# Mutating an antibody Fv against an XRE family transcriptional regulator

The target, an XRE family transcriptional regulator: MEFETTIKERREAAGLTQAELAEAVGVTRQTILYVEKGEYNPSLELAWCIAREFDARIEDVFDLPETADDPM

The starting antibody Fv: VH: QVQLVQSGAEVKKPGASVKVSCKASGYTYPISAMNWMRQAPGQGLEWMGWIALLDGGATYADKFQGRVTFTLDTSISTAYMELSRLRSDDTAVYYCARIQGSPLQGSALGIWGQGTLVTVSS VL: DVVMTQSPLSLPVTLGQPASISCRSSQSLLYSNGRNFLHWYLQKPGQSPQLLIYEASKRFSGVPDRFSGSGSGTDFTLKISRVEAEDVGVYYCMQSLELPKTFGQGTKLEIK

This is the structural model for those sequences.
């Protein structure tokens, strides 16, 4: 599942480098690069750590697709 | 208050390996990364790399790639640095360190271990 | 790698007099929002490094106000308005904008 994110925008507005955000949330710089590009689906724990760095909710940082209705 | 306590001094022969520990207390694991530096006698500080505490991913400075390995034991809040194929010029004090708080307050290394002297003598 | 160059490398100072240490980087450390990824450390004899100034000019918690930092981009200065005996040690600048993180060579401050 690919997500749109506001991570890059939020990070740049805060004046953080990718390496600085990676260091803070405990992942590699490459992981931040891939998450920002939508090429990596983060774990719930990583998503929470990133959202917390921006004092935001997960759903505010990650644009989740609408939940599909259960098939009948 | 976060504290980093490192293992004791070591004496090694050339060709051996050394494993230095860095135990963290007073903070919520696994947030942030553990940085490793070294300082040869009478010399300056050199960054060796860091290990990401959430996913265990390591980044190594090119100079140490292939000789150094960073690991974690999250159950005891301890990071490890292992340096292999030791040479006499690896004699140094080895430090662990991490950033202080949020990166919005800067990415400076505000919390340092006490250092571990590793002596490599023939 | 970003090369950090300090001067002087040795700084004898009379107690109570000011001291100034320069740090120059091989590339700009100025990032968006005006943040400079340049930090200053003091390593007292026999101790691990301790943070003094972060982001060029911000004093770390508990650091006396006689320490100040200034500069931007590639040229930075640490000043001590009145040197005290406890200020003896080696001062390092460090950049954290690019990996690997890199340190200056150190400036040894001594009381003459």
């Amino acid at each position: 599942m690919e997500f749109e994110t506001t991570i890059k925008e939020r990070r740049e507005a805060a004046g953080l480098t990718q390496a600085e955000l990676a260091e803070a949330v405990g992942v590699t710089r490459q992981t931040i690069l891939y998450v920002e590009k939508g090429e990596y689906n983060p774990s719930l724990e990583l998503a929470w750590c990133i959202a917390r760095e921006f004092d935001a909710r997960i759903e505010d940082v990650f644009d989740l697709p609408e939940t599909a209705d259960d098939p009948m | 208050q976060v504290q980093l306590v490192q293992s004791g001094a070591e004496v090694k022969k050339p060709g051996a390996s050394v494993k230095v520990s860095c135990k963290a207390s007073g903070y919520t694991y696994p947030i942030s990364a553990m940085n490793w530096m070294r300082q040869a006698p009478g010399q300056g500080l050199e960054w060796m790399g860091w290990i990401a505490l959430l996913d265990g991913g390591a980044t190594y400075a090119d100079k140490f790639q292939g000789r150094v390995t960073f690991t974690l034991d999250t159950s005891i809040s301890t990071a490890y640095m292992e340096l292999s194929r030791l040479r006499s010029d690896d004699t140094a004090v080895y430090y662990c360190a991490r950033i202080q708080g949020s990166p919005l307050q800067g990415s400076a290394l505000g919390i340092w271990g006490q250092g571990t002297l590793v002596t490599v003598s023939s | 790698d970003v090369v950090m160059t300090q001067s002087p490398l040795s700084l004898p100072v009379t107690l109570g007099q000011p001291a100034s240490i320069s740090c120059r980087s091989s590339q700009s450390l100025l990032y968006s929002n005006g943040r400079n990824f340049l930090h200053w450390y003091l390593q007292k004899p026999g101790q691990s490094p301790q943070l003094l100034i972060y982001e060029a000019s911000k004093r770390f918690s508990g650091v006396p106000d006689r320490f100040s930092g200034s500069g931007s981009g590639t040229d930075f200065t640490l000043k001590i308005s009145r040197v005290e005996a406890e200020d003896v040690g080696v001062y390092y600048c460090m950049q954290s904008l690019e990996l690997p993180k890199t340190f200056g060579q150190g400036t040894k401050l001594e009381i003459k």

Antibody residues are marked HC (heavy chain) or LC (light chain), and unmarked residues belong to the target. Numbering is sequential along each chain. All structures and outcomes here are computed, not measured.

The site centres on a helix bearing E20, E23 and A24. At the start, the light chain covers the preceding loop, G15 to T17, while HC CDR2 meets G26 and V27 in the following loop. HC CDR3 lies against the helix itself.

Trial 1. LC R35→L replaces an arginine that forms a salt bridge with E20 and a hydrogen bond to the G15 backbone. The variant ranks about the same and is not kept. Leucine only grazes G15, which suggests that the arginine's polar contacts bring little net benefit here.

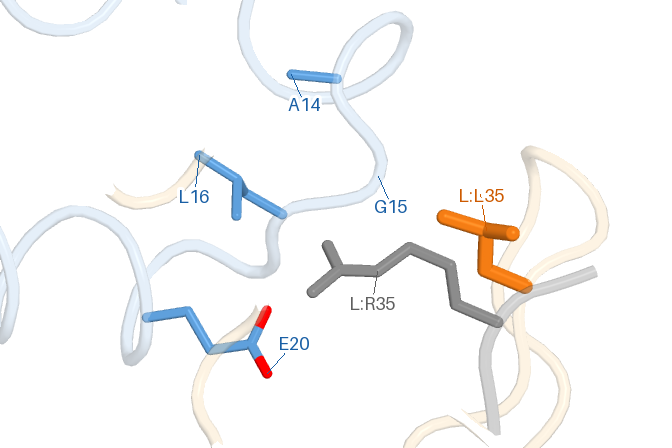
LC R35→L beside G15 and E20, with the old side chain gray, the new one orange and target residues blue. These views use one predicted model apiece and draw its polar contacts as dashes; the description keeps to bonds found in a majority of the models.

Trial 2. HC L54→I alters a leucine that rests against G26, V27, E45 and L46 and shares a backbone hydrogen bond with G26. It ranks worse. No reliable pose emerges, so contacts cannot explain why, though isoleucine's branch near the backbone may fit poorly.

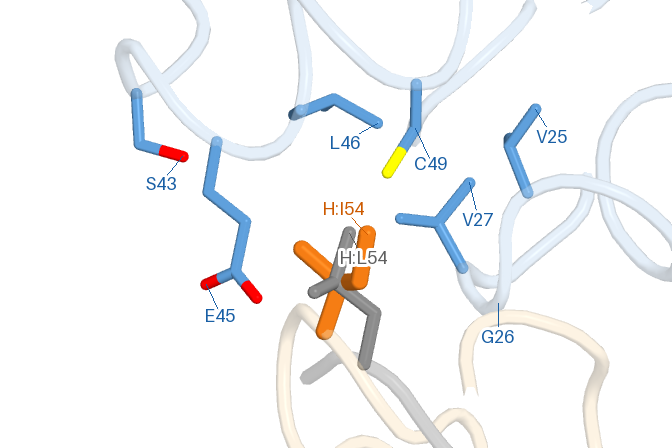
HC L54→I among G26, V27, E45 and L46.

Trial 3. LC N33→G removes a CDR1 side chain that lies against G15. Predicted binding is far tighter, and this becomes the best design so far. The glycine makes no lasting contact, but hydrogen bonds appear from the HC G106 backbone to E20 and from HC S107 to E23. A smaller, more flexible residue may let the neighbouring loops settle better on the helix.

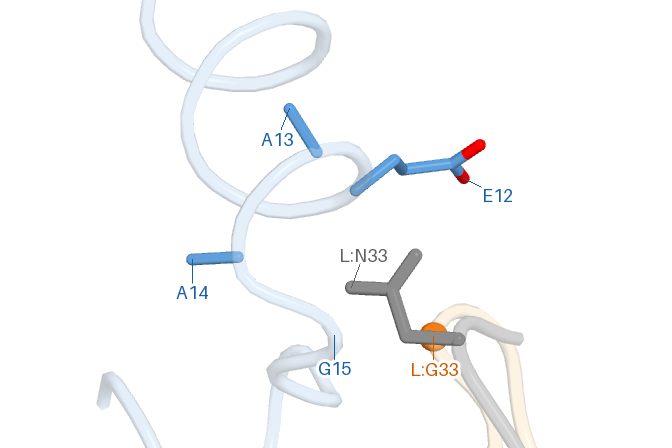
LC N33→G near target residues E12 to G15.

Trial 4. HC W50→P + HC S107→E + LC Y31→L + LC F37→Y changes both chains. The heavy-chain residues both contact E23, LC Y31 bonds to R11 and covers G15 to T17, and LC F37 touches T17 and E20. The result ranks far worse, with no dependable pose. Proline may distort its strand, and glutamate may repel E23, but neither is tested alone.

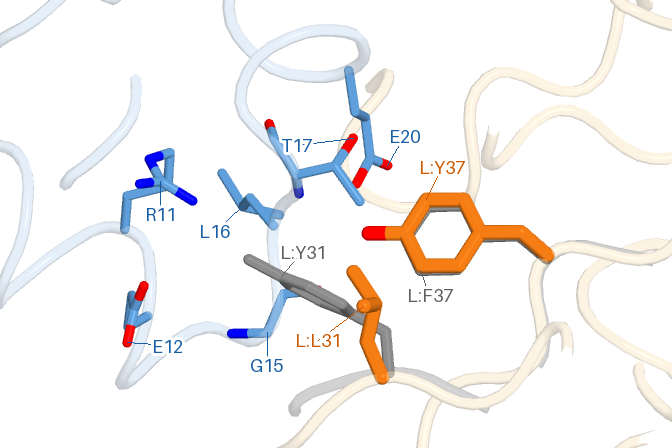
LC Y31→L + LC F37→Y laid onto the earlier design's pose, near R11, T17 and E20.

Trial 5. HC D55→E + HC L104→Y + LC Y31→R replaces residues touching, respectively, G26 and V27; L16, E20 and A24; and R11 and G15 to T17. This variant is predicted to bind more weakly. HC E55 gains a hydrogen bond to T31, but HC Y104 loses steady contact and LC R31 retains only G15. The lost packing probably outweighs the new bond.

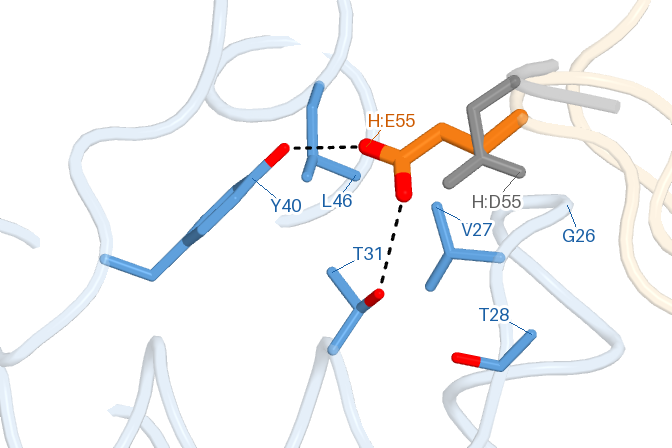
HC D55→E beside G26, V27 and T31.

Trial 6. HC I99→R puts a positive charge where isoleucine sits against E23 and A24. It ranks worse. Arginine touches the same residues without forming a salt bridge, so it may pay for shedding water and get little in return.

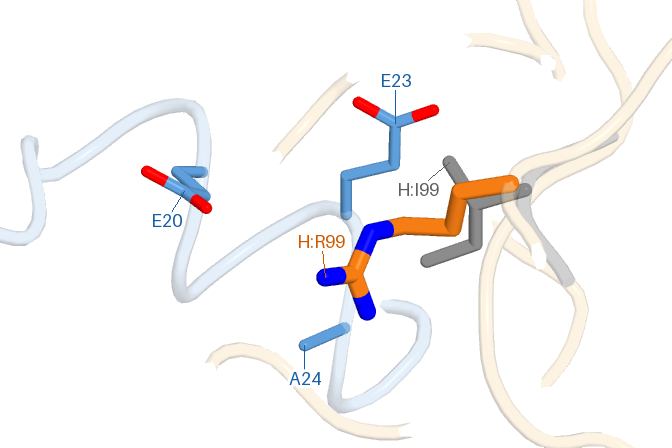
HC I99→R near E20, E23 and A24.

Trial 7. In HC I31→P + HC D55→E + LC R35→Y, the old isoleucine brushes A24 and V25, the aspartate contacts G26 and V27, and the arginine engages G15 and E20. The ranking is essentially unchanged, and the trial 3 design stays. HC P31 meets C49, HC E55 bonds to Y40, and LC Y35 covers A14 and G15 without the salt bridge. These exchanges may cancel, or each may matter little.

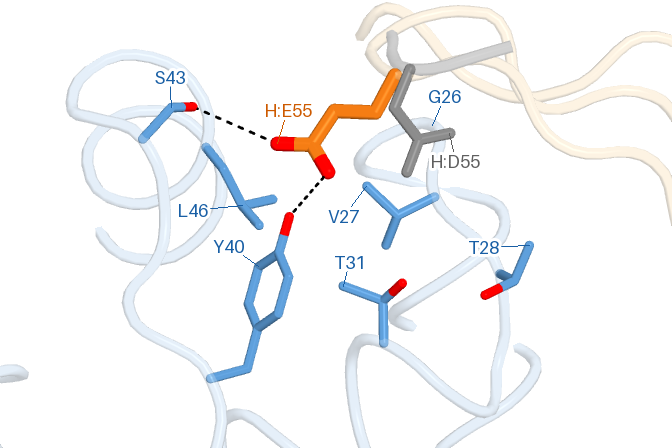
HC D55→E with V27, T31 and Y40.

Trial 8. HC Y29→F + HC L54→H + HC L104→Y alters a tyrosine touching W48, the leucine beside E45 and L46, and the leucine on L16, E20 and A24. Predicted binding weakens. Histidine preserves its predecessor's contacts, but HC F29 leaves W48 and HC Y104 moves to target F54. The hydrogen bonds gained in trial 3 also disappear, a plausible part of the cost.

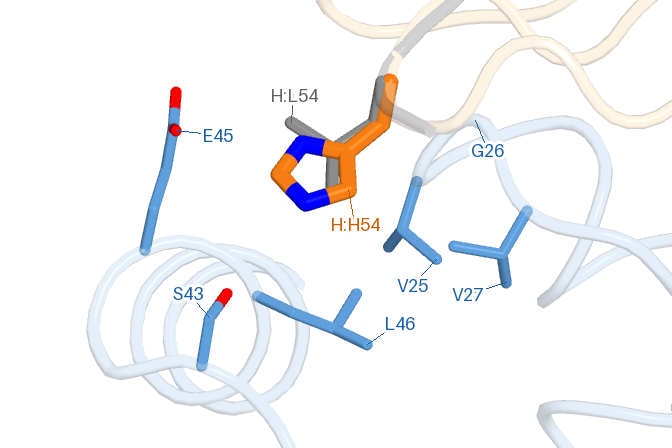
HC L54→H among G26, V27, E45 and L46.

Trial 9. HC I31→G + HC I99→R + HC S107→N + LC Y31→N replaces heavy-chain residues along E23 to V25, together with the tyrosine on R11 and G15 to T17. The combination ranks better and becomes the best design so far. The pose shifts, and HC R99 now forms a salt bridge with E53 and bonds to the A24 backbone. HC N107 bonds to E23 and the backbones of E20 and A24, LC N31 bonds to E20 and the G15 backbone, and HC G31 makes only glancing contact. Arginine alone ranks worse in trial 6, so its value seems to depend on a pose that supplies a charge partner. No single mutation can take the credit.

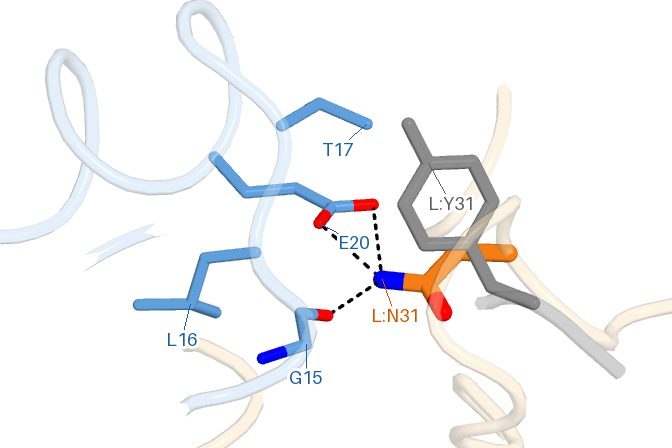
LC Y31→N near G15 and E20, with the old binder laid onto the new pose.

Trial 10. HC S32→R + HC D55→L + HC R99→N + LC F37→V changes residues that respectively pair with the A24 and V25 backbone, hold G26 to T28, bridge to E53 and lean on E20. The variant ranks far worse. HC R32 takes over the E53 salt bridge but lacks the V25 bond, HC L55 loses the T28 bond, HC N99 disengages, and LC V37 scarcely reaches E20. A replacement salt bridge apparently cannot offset these losses.

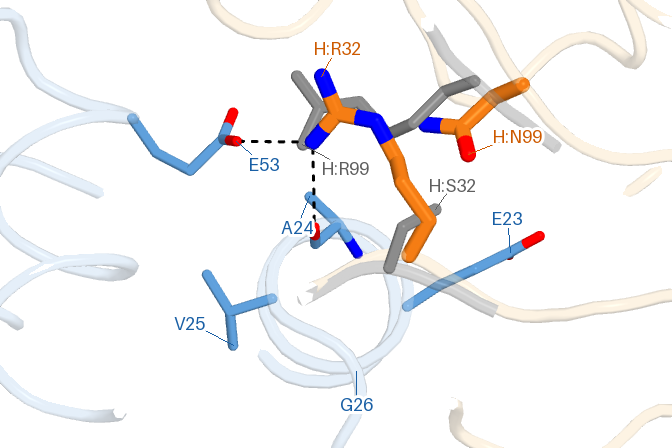
HC S32→R + HC R99→N around A24, V25 and E53.

Trial 11. HC S32→Y enlarges the serine whose backbone hydrogen-bonds to A24 and V25. The design is predicted to bind far more weakly. Those bonds vanish, and tyrosine merely skims E23 to G26. Its ring probably holds the backbones apart, illustrating how side-chain size can govern main-chain contacts.

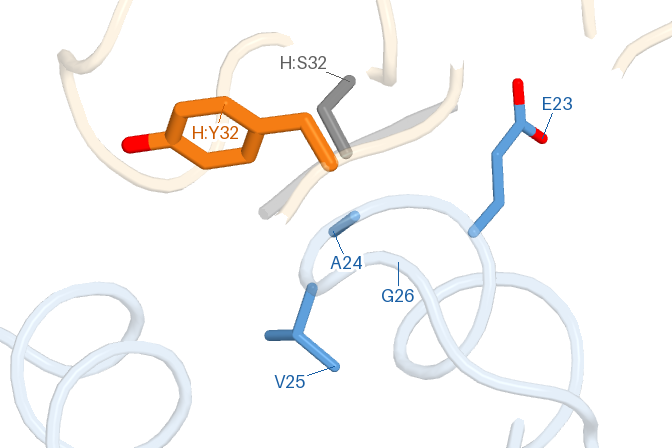
HC S32→Y beside target residues E23 to G26.

Trial 12. HC G56→R + HC G57→A + HC S102→R replaces two glycines without stable target contacts and a serine bonded to the R52 backbone. It ranks better, making it the best design so far. HC R56 has no steady partner, HC A57 brushes T28 and HC R102 grazes E53, while HC D55 gains a hydrogen bond to T31. Direct contacts explain little, though added positive charge may suit this acidic target, and replacing glycines may steady the loop.

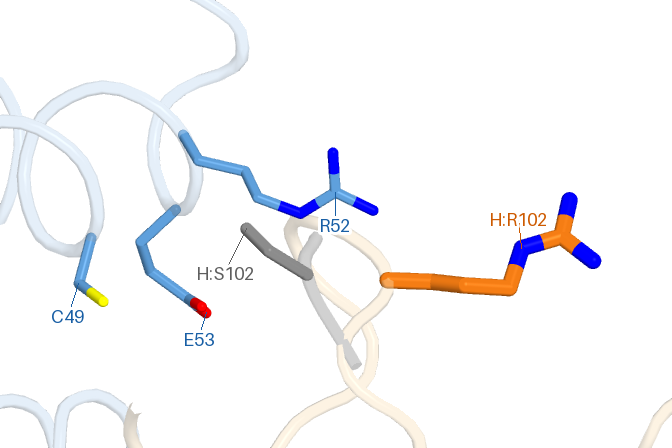
HC S102→R near C49, R52 and E53.

Trial 13. HC A52→G + LC R35→K + LC L97→G trims an alanine on G26 and V27, an arginine along A14 to L16, and a leucine just reaching E20. Weaker binding is predicted. HC G52 only skims G26, LC K35 keeps the A14 backbone bond but loses L16, and LC G97 has no lasting contact. Thinner packing is a likely cause.

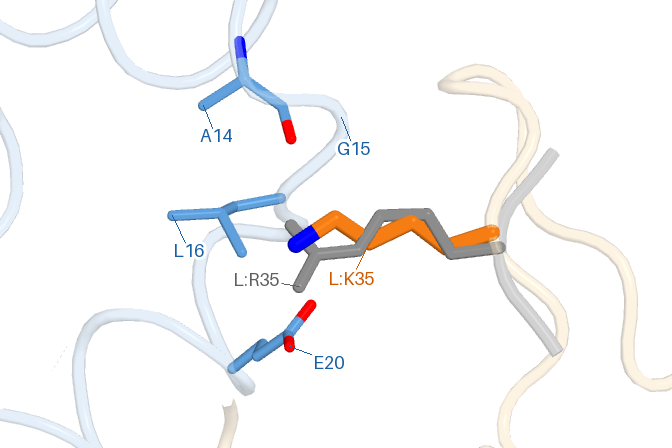
LC R35→K alongside A14, G15 and L16.

Trial 14. HC D55→L swaps out the aspartate that hydrogen-bonds to T31 and the T28 backbone. This ranks worse. Leucine keeps the main-chain bond to G26 and rests on V27 and T28, but its side chain cannot accept hydrogen bonds. This spot appears to prefer a polar partner.

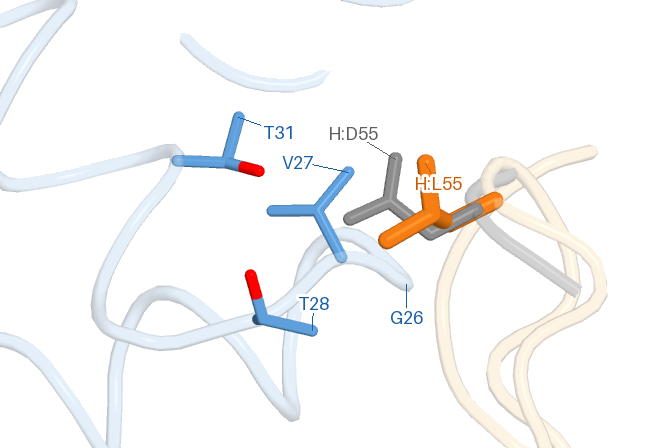
HC D55→L beside G26, V27, T28 and T31.

Trial 15. HC L54→F + HC N107→S + LC N31→Y + LC G33→E changes the leuc:ine on E45 and L46, the asparagines bonded around G15, E20 and A24, and the glycine near G15. Predicted binding is far weaker. HC F54 keeps similar contacts, but HC S107 bonds only to E23, LC Y31 trades hydrogen bonds for packing, and LC E33 finds no steady partner. Losing the asparagines' bonds and the trial 3 glycine may both contribute.

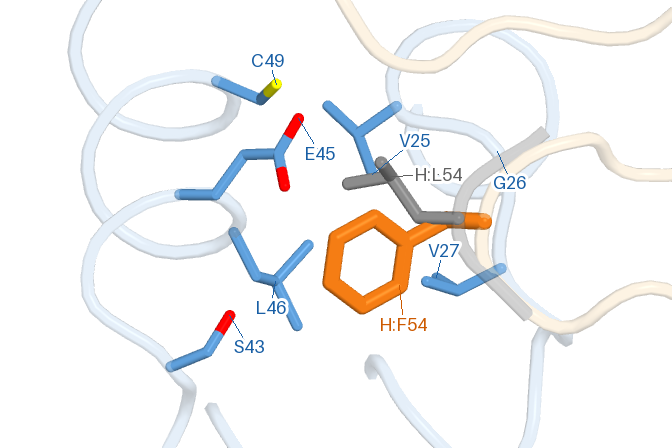
HC L54→F among G26, E45 and L46.

Trial 16. HC S32→Y is tried on the trial 12 design, where serine still pairs with the A24 and V25 backbone. It ranks worse. Tyrosine again loses those bonds, supporting the idea that this position has little room.

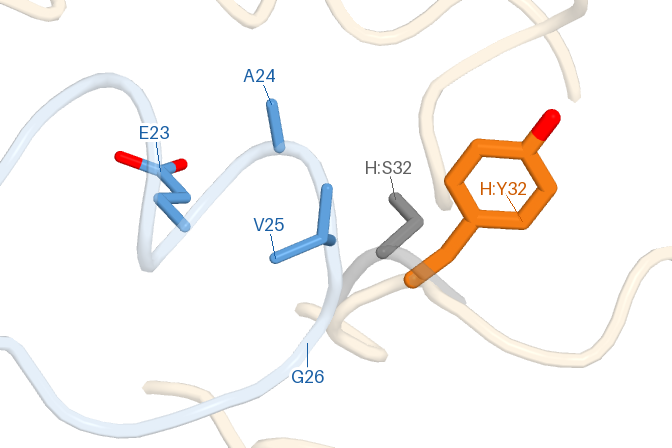
HC S32→Y next to E23, A24, V25 and G26.

The best design overall comes from trial 12 and ranks far better than the start. It carries HC I31→G + HC G56→R + HC G57→A + HC I99→R + HC S102→R + HC S107→N + LC Y31→N + LC N33→G, and its interface is predicted with confidence.

Its sequence: VH: QVQLVQSGAEVKKPGASVKVSCKASGYTYPGSAMNWMRQAPGQGLEWMGWIALLDRAATYADKFQGRVTFTLDTSISTAYMELSRLRSDDTAVYYCARRQGRPLQGNALGIWGQGTLVTVSS VL: DVVMTQSPLSLPVTLGQPASISCRSSQSLLNSGGRNFLHWYLQKPGQSPQLLIYEASKRFSGVPDRFSGSGSGTDFTLKISRVEAEDVGVYYCMQSLELPKTFGQGTKLEIK

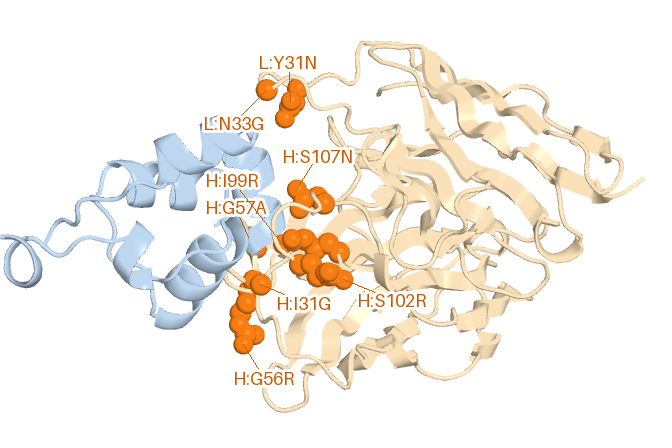
The whole final complex, with the target pale blue, the binder pale orange and side chains that differ from the start as orange spheres.

The predictions favor a binder that hydrogen-bonds closely to the target's backbone from A24 to T28. Single mutations give the clearest support for a small residue at HC 32, a hydrogen-bond acceptor such as aspartate at HC 55, and glycine at LC 33. Leucine is preferred to isoleucine at HC 54, against E45 and L46.

Combined mutations suggest asparagines at HC 107 and LC 31 around E20, arginine at HC 99 provided it reaches E53, and perhaps extra positive charge at the rim. Packing by HC Y29, HC P30, HC A52 and LC F37 also supports the modelled interface, as does the salt bridge from LC K101 to E23. The predictions argue against bulk at HC 32, a hydrophobic side chain at HC 55, and a charge pressed against the helix without a partner.